Mutating a minibinder against a phage DUF3168 protein

The target was a DUF3168 domain-containing protein from unclassified Caudoviricetes, possibly a single domain of it: MTLEKEIRDLLAPLEMPVAQHVYTGAAERYIVFETMFVPDGYADDNAQYERVLVNLYLHTPMTEDTTKLRRQIQRLCAEHGWPWPSVTDVSSDAVTADGAKRRLLFETQTVLGVEDDGTD

The starting design was an 89-residue minibinder: SKEEKIRRGYEDQRERLDKAIKATSEAVKEIDDREEFEQFDKALDFQFDFLDYLLNHSEDPELREDIRELIEELEDHRRNIREEFERRQ

This is the structural model for those sequences.
Amino acid sequence: MTLEKEIRDLLAPLEMPVAQHVYTGAAERYIVFETMFVPDGYADDNAQYERVLVNLYLHTPMTEDTTKLRRQIQRLCAEHGWPWPSVTDVSSDAVTADGAKRRLLFETQTVLGVEDDGTD
Amino acid sequence: SKEEKIRRGYEDQRERLDKAIKATSEAVKEIDDREEFEQFDKALDFQFDFLDYLLNHSEDPELREDIRELIEELEDHRRNIREEFERRQ
């Protein structure tokens, strides 16, 4: 299973579009995710584990109360065994505009192994 | 080199834990159910496991001490969130 599929499956209960890098559809609510493989930490002679940073960007209408969605996303990550995500509101600094989109960044991480056990 | 990778892992984790500690300090106040709290608390295991890995593989005494201090900080934090949850019960 690829990490991208793992992320889509993890977020499937939200029943909203999930796209990597960019969303080009028309939905009012969607998640864009990014992953970053980092070379630090795991340094066994033969260890083939990589830390992967995972950023989830929840987009909603600016006027929407996101409390339930925020908590649901954090819970889904924790149930999957990932650290409880920190959340930052990264909506436009132009808050005086009509507020077309609210944007919340969830930061968490995982580990991918390259050995036989096929870590998920 | 091995020790350089461990040091970078520590530095990155130090920064992420500061954010995680703030986030979980706020989040515990929203958790009412014991089963939910147990999931919330268990999610800290990732950070403990990673720090334990770094500690077990570092040979630099100064870095080992730094890692141990961070583990203690996370242990204190876990204790604090458990106390906050129990106080609200």

Its first two helices lay across the target's strands and loops. Helix 1 ran from the target's Ala43 past Arg51 and Glu107 to Trp84 and Arg70. Helix 2 returned alongside, setting aromatic side chains against the target's Pro83, Trp84 and the loop around Gly41.

All structures and binding changes here were computed by a model, not measured. Each variant was built on the best design up to that point, the parent, and compared with it. Mutations were always in the binder.

The first variant changed glutamine 13 to methionine, phenylalanine 50 to tryptophan and proline 61 to glycine. Gln13 had grazed the target's Arg51 and Gln109, Phe50 had rested on its Gly41, Tyr42 and Arg51, and Pro61 had made no lasting contact. The set was predicted to boost binding and became the parent. Met13 settled against the target's Arg51, while Trp50 hydrogen-bonded to its Asp40 and reached Tyr49 and Val111. A larger ring with a hydrogen-bond donor plausibly suited this partly polar patch, though no mutation was tested alone.

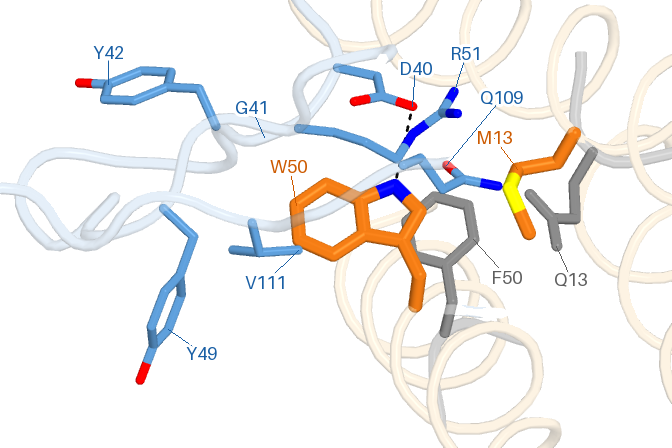
Phenylalanine 50 to tryptophan and glutamine 13 to methionine, with old side chains gray, new ones orange and target residues, including Asp40 and Arg51, blue. Dashes in these pictures mark polar contacts in a single prediction; only those that persist from model to model count as bonds in the text.

Next came phenylalanine 46 to glutamine, glutamine 47 to tryptophan and histidine 57 to isoleucine. Phe46 had covered the target's Arg51, Pro83 and Gln109 through Val111, Gln47 had touched its Pro83, and His57 its Ala43. This variant scored far below the parent, and its position on the target was uncertain. Losing the central aromatic ring was one possible cause.

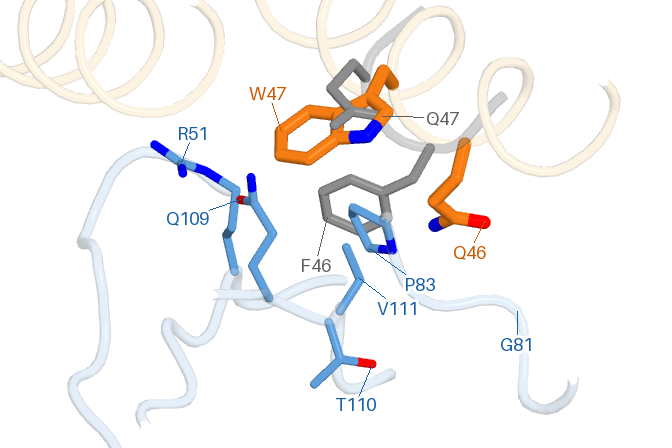
Phenylalanine 46 to glutamine and glutamine 47 to tryptophan, overlaid on the parent's pose near the target's Pro83 and Val111.

Lysine 2 to leucine was paired with phenylalanine 40 to methionine. Lys2 had only brushed the target's Tyr42 and Ala43, and Phe40 had leaned on its Trp84. The pair was computed to be favorable and was kept. Leu2 rested on the target's Tyr42, Met40 stayed on Trp84, and the binder's Ile31 joined it there. Both aromatic target residues may have gained better-fitting nonpolar partners.

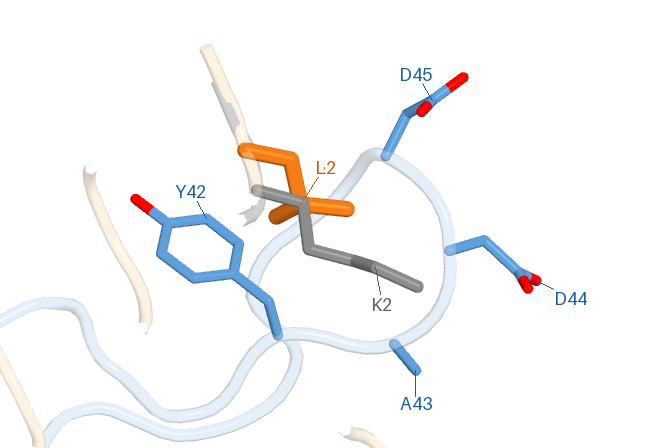
Lysine 2 to leucine beside the target's Tyr42 and Ala43.

Aspartate 12 to glutamate was then combined with methionine 40 to phenylalanine. Asp12 had touched the target's Val38 and formed a salt bridge with its Arg51, while Met40 had lain against its Trp84. The combination was predicted to diminish binding. Glu12 touched the target's Val38 and Leu53 but lacked the salt bridge. Phe40 still met Trp84, but the binder's Ile31 no longer did, perhaps displaced by the rigid ring.

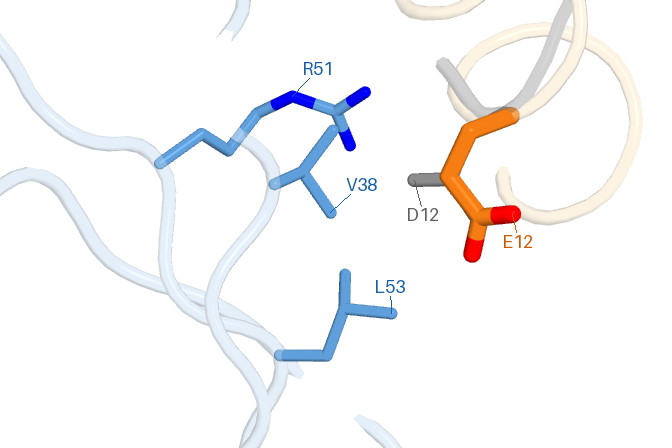
Aspartate 12 to glutamate among the target's Val38, Arg51 and Leu53.

Another variant changed lysine 19 to arginine, isoleucine 31 to threonine and phenylalanine 46 to leucine. The old residues had met the target's Glu107, Trp84 and the patch around Pro83, respectively. The computed effect was strongly unfavorable, with no reliable placement on the target. Shrinking two hydrophobic side chains together may have removed too much buried surface.

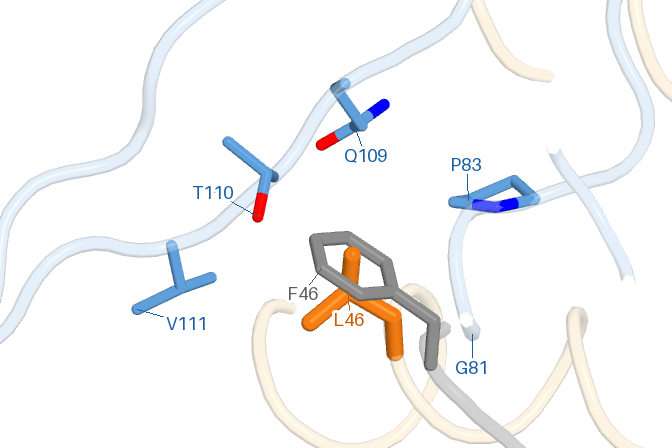
Phenylalanine 46 to leucine near the target's Pro83, Gln109 and Val111.

Alanine 20 to asparagine altered a position that had held no consistent contact. It scored above the parent and was carried forward. Asn20 hydrogen-bonded to the backbone of the target's Trp84, and the binder's Phe46 and Tyr53 regained contacts with the target's Arg51 and Tyr42. The gain belonged to this one mutation, probably because a short amide could reach a backbone group that a methyl could not bond to.

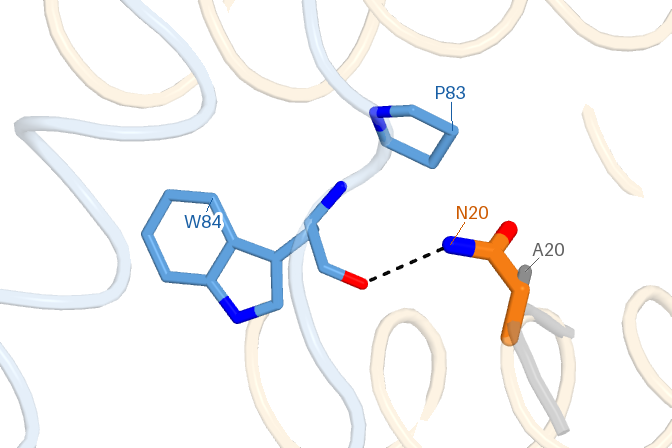
Alanine 20 to asparagine beside the target's Pro83 and Trp84.

Tyrosine 53 to phenylalanine removed a hydroxyl from a residue that had touched the target's Gly41 and Tyr49 and hydrogen-bonded to its Tyr42 backbone. Predicted binding was essentially unchanged, so the parent stayed. Phe53 kept the ring contacts without the hydrogen bond, suggesting that the hydroxyl added little.

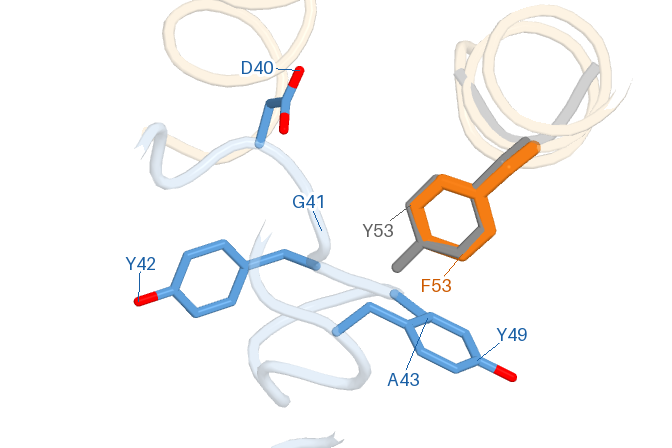
Tyrosine 53 to phenylalanine near the target's Gly41, Tyr42 and Tyr49.

Asparagine 20 to arginine replaced the amide bonded to the target's Trp84 backbone. This was predicted to diminish binding sharply, and the model could not place the binder with confidence. Since alanine had been tolerated, the lost hydrogen bond alone seemed an insufficient explanation. Arginine was more likely too long, or its charge too costly to bury.

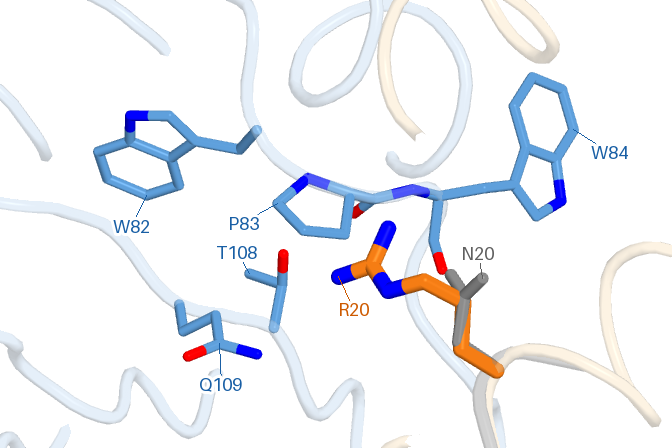
Asparagine 20 to arginine, overlaid on the parent's pose near the target's Trp84, Thr108 and Gln109.

Glycine 9 to aspartate came with glutamine 39 to histidine. The Gly9 backbone had hydrogen-bonded to the target's Arg51, and Gln39 had touched its Glu79. Together they scored far below the parent. Asp9 bonded to the target's Tyr42 instead, His39 touched its Ala78 and Glu79, and the binder's Met13, Ala43 and Gln47 lost contacts. A side chain at position 9 may have pushed the helices out of their close fit.

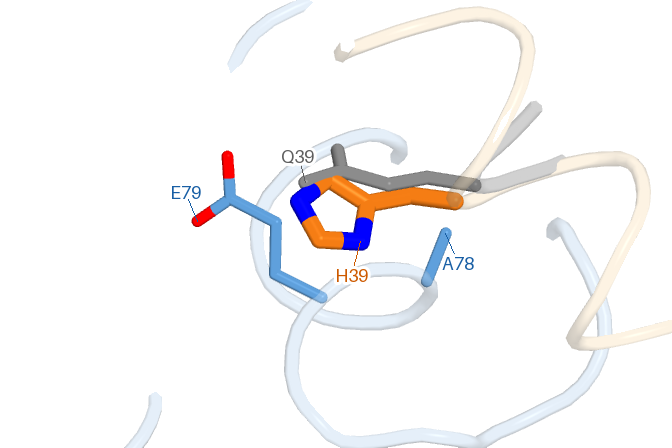
Glutamine 39 to histidine beside the target's Ala78 and Glu79.

Glycine 9 to serine was tried with lysine 19 to methionine and glutamate 30 to asparagine. Besides the Gly9 bond to the target's Arg51, the parent had salt bridges from Lys19 to the target's Glu107 and from Glu30 to its Arg70 and Arg71. The set was computed to be highly unfavorable and gave no trustworthy complex. Neutral replacements could not form those bridges, and serine may also have crowded position 9.

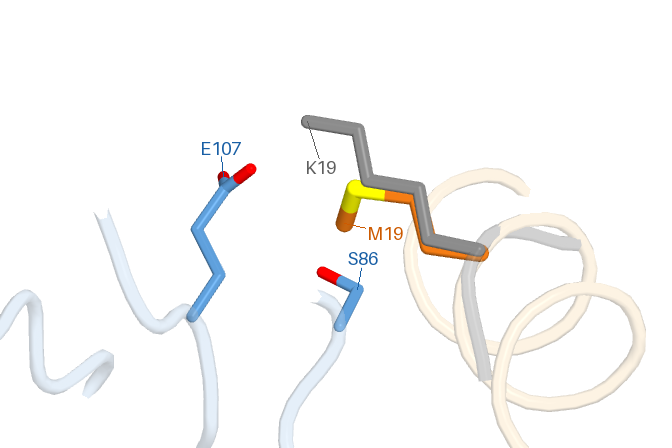
Lysine 19 to methionine, overlaid on the parent's pose near the target's Ser86 and Glu107.

The next variant carried aspartate 12 to arginine, phenylalanine 46 to asparagine and glutamine 47 to tyrosine. Asp12 had paired with the target's Arg51, while Phe46 and Gln47 had shared its Pro83. Predicted binding fell steeply, and the docking was unresolved. Likely causes included a positive charge facing the target's Arg51 and a small polar group replacing the Phe46 ring.

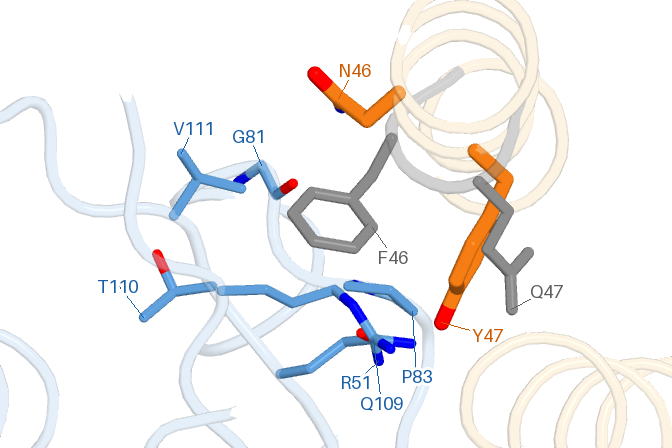
Phenylalanine 46 to asparagine and glutamine 47 to tyrosine, overlaid on the parent's pose near the target's Arg51 and Pro83.

Methionine 40 to phenylalanine returned, now with alanine 43 to valine. Met40 had touched the target's Trp84 and Ala43 its Ala78. The variant scored well below the parent and had no dependable binding geometry. Phe40 had docked in earlier designs, so suspicion fell on the branched valine, or on the two larger side chains crowding each other.

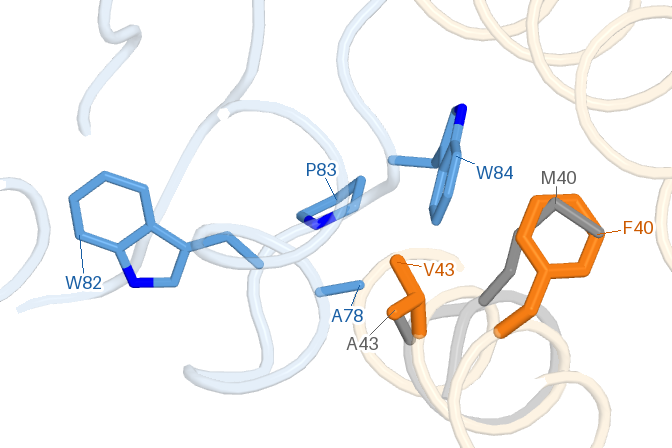
Alanine 43 to valine and methionine 40 to phenylalanine, overlaid on the parent's pose near the target's Ala78 and Trp84.

Aspartate 12 to glutamate and tyrosine 53 to phenylalanine were revisited alongside arginine 16 to phenylalanine. Asp12 had paired with the target's Arg51, Tyr53 had engaged its Gly41, Tyr42 and Tyr49, and Arg16 had touched its Leu53 and bridged to its Glu107. The trio was predicted to boost binding and became the parent. Glu12 this time held the salt bridge while touching the target's Val38 and Leu53, and Phe53 kept the ring contacts. Phe16 lay against the target's Pro83, Thr108 and Gln109. Burying that ring plausibly outweighed the lost Arg16 bridge, though its effect was not isolated.

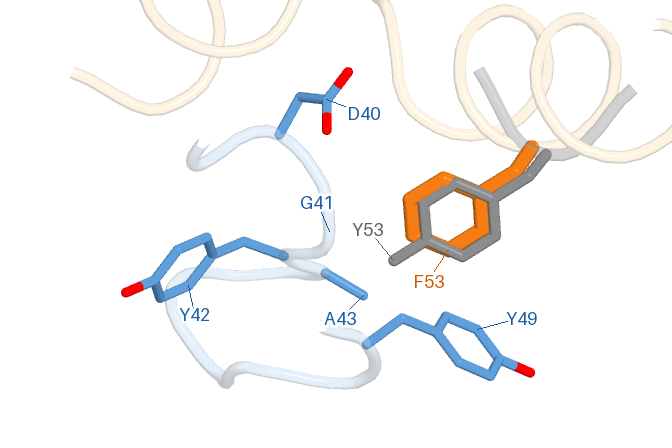
Tyrosine 53 to phenylalanine beside the target's Gly41 and Tyr49.

Glutamate 12 to tryptophan, alanine 43 to isoleucine and tryptophan 50 to arginine followed. Glu12 and Trp50 had both engaged the target's Arg51, and Ala43 had skimmed its Trp82 through Trp84. The computed result was very unfavorable, leaving the binder's placement in doubt. The target's Arg51 would have lost an acidic partner and gained a positive neighbor, and isoleucine may have been too bulky.

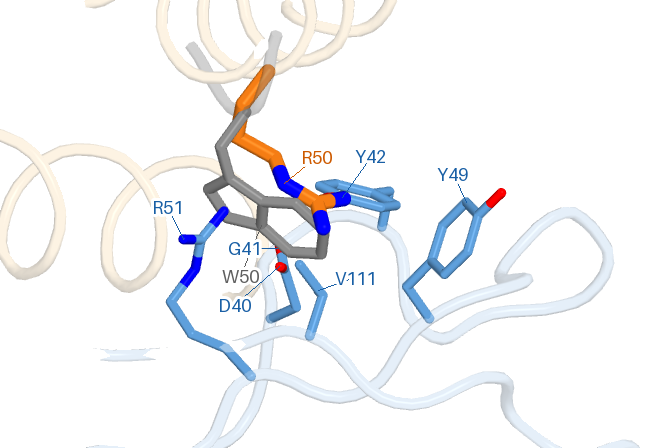
Tryptophan 50 to arginine near the target's Asp40, Tyr49 and Arg51.

Alanine 43 to leucine, on its own, enlarged the side chain lying just off the target's Trp82 through Trp84. It scored below the parent. Leu43 reached the target's Ala78 and Gly81 through Pro83, and the binder's Lys5 gained contacts, but its Leu2, Gly9 and Trp50 lost some. The added bulk apparently shifted the binder, trading away better interactions elsewhere.

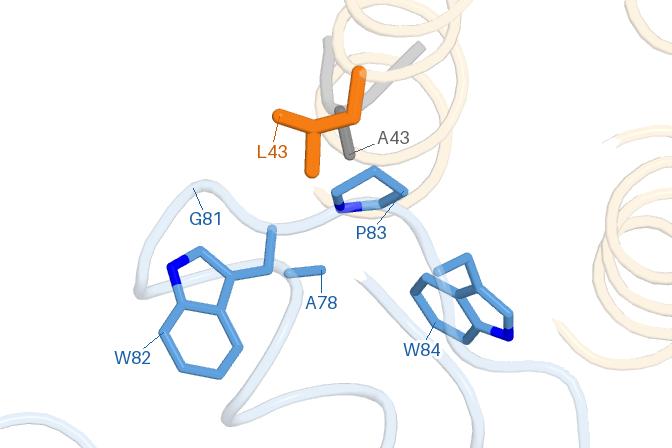
Alanine 43 to leucine among the target's Ala78, Gly81, Trp82 and Pro83.

Glutamate 12 to leucine was combined with methionine 13 to phenylalanine and tryptophan 50 to isoleucine. All three old residues had bordered the target's Arg51, Met13 only lightly, and Trp50 had also bonded to its Asp40. This was predicted to diminish binding. Phe13 pressed against the target's Arg51 and Gln109, but Leu12 and Ile50 made only glancing contact. The new ring probably could not repay the lost salt bridge and tryptophan contacts.

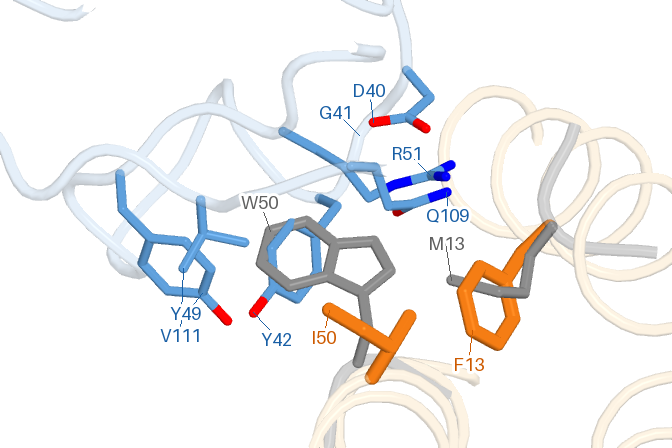
Tryptophan 50 to isoleucine and methionine 13 to phenylalanine around the target's Arg51, Gln109 and Val111.

Lysine 19 to arginine was tested alone, at the salt bridge with the target's Glu107. It scored level with the parent and was not kept. Arg19 made the same bridge, suggesting that either positive side chain served, and that the Ile31 or Phe46 mutations had caused its earlier poor showing.

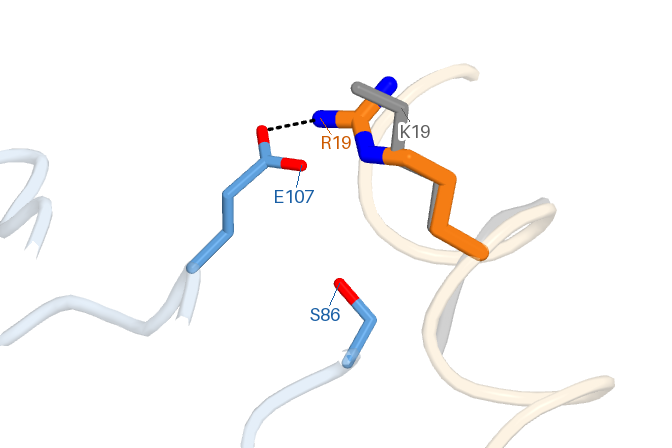
Lysine 19 to arginine beside the target's Ser86 and Glu107.

Threonine 24 to leucine came with methionine 40 to isoleucine and phenylalanine 53 to glutamine. Thr24 and Met40 had flanked the target's Trp84, and Phe53 had rested on its Gly41 and Tyr49. The set was computed to be strongly unfavorable, with no convincing docked arrangement. Crowding at the target's Trp84 or losing the Phe53 ring could each have been responsible.

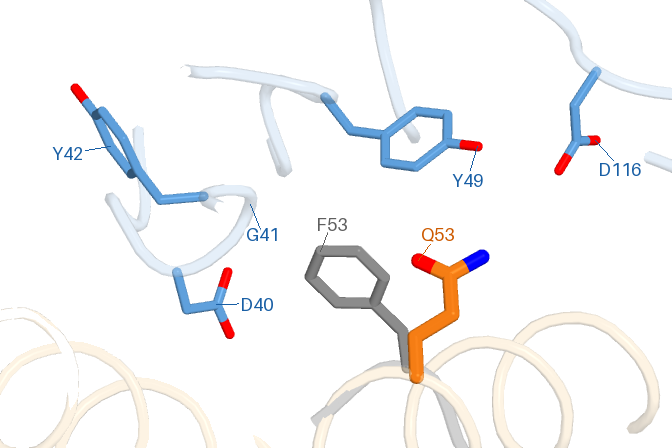
Phenylalanine 53 to glutamine, overlaid on the parent's pose near the target's Gly41 and Tyr49.

The best design overall was the parent that had gained Phe16. It carried Leu2, Glu12, Met13, Phe16, Asn20, Met40, Trp50, Phe53 and Gly61, scored far above the start, and had a confidently predicted interface.

Its sequence was: SLEEKIRRGYEEMREFLDKNIKATSEAVKEIDDREEFEQMDKALDFQFDWLDFLLNHSEDGELREDIRELIEELEDHRRNIREEFERRQ

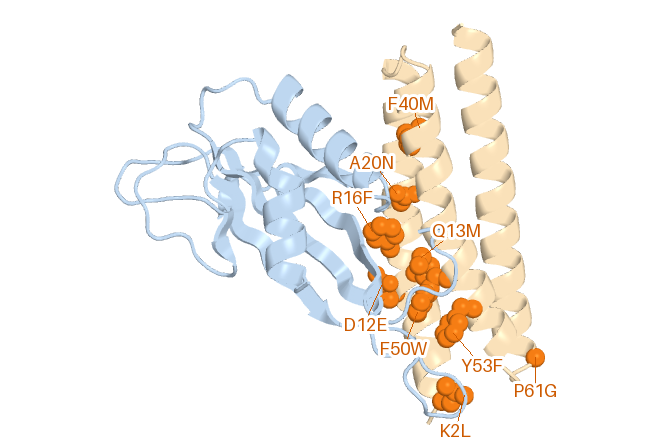
The final complex, with the target pale blue, the binder pale orange and side chains differing from the start as orange spheres.

The predictions favored a hydrophobic center: binder Phe16 and Phe46 around the target's Pro83 and Gln109, and binder Thr24, Ala27, Ile31 and Met40 around its Trp84. Toward the target's Gly41 loop, they favored tryptophan at binder position 50, either tyrosine or phenylalanine at 53, and leucine at 2. Polar partners completed the fit, with asparagine at 20 for the target's Trp84 backbone, an acid at 12 for its Arg51, lysine or arginine at 19 for its Glu107, and glutamate at 30 for its Arg70 and Arg71.

The clearest things to avoid were arginine at binder position 20 and added bulk at 43. Replacing the binder's Gly9 or Phe46, removing its salt bridges, or putting positive charge near the target's Arg51 also looked unfavorable, though that evidence came from combined mutations.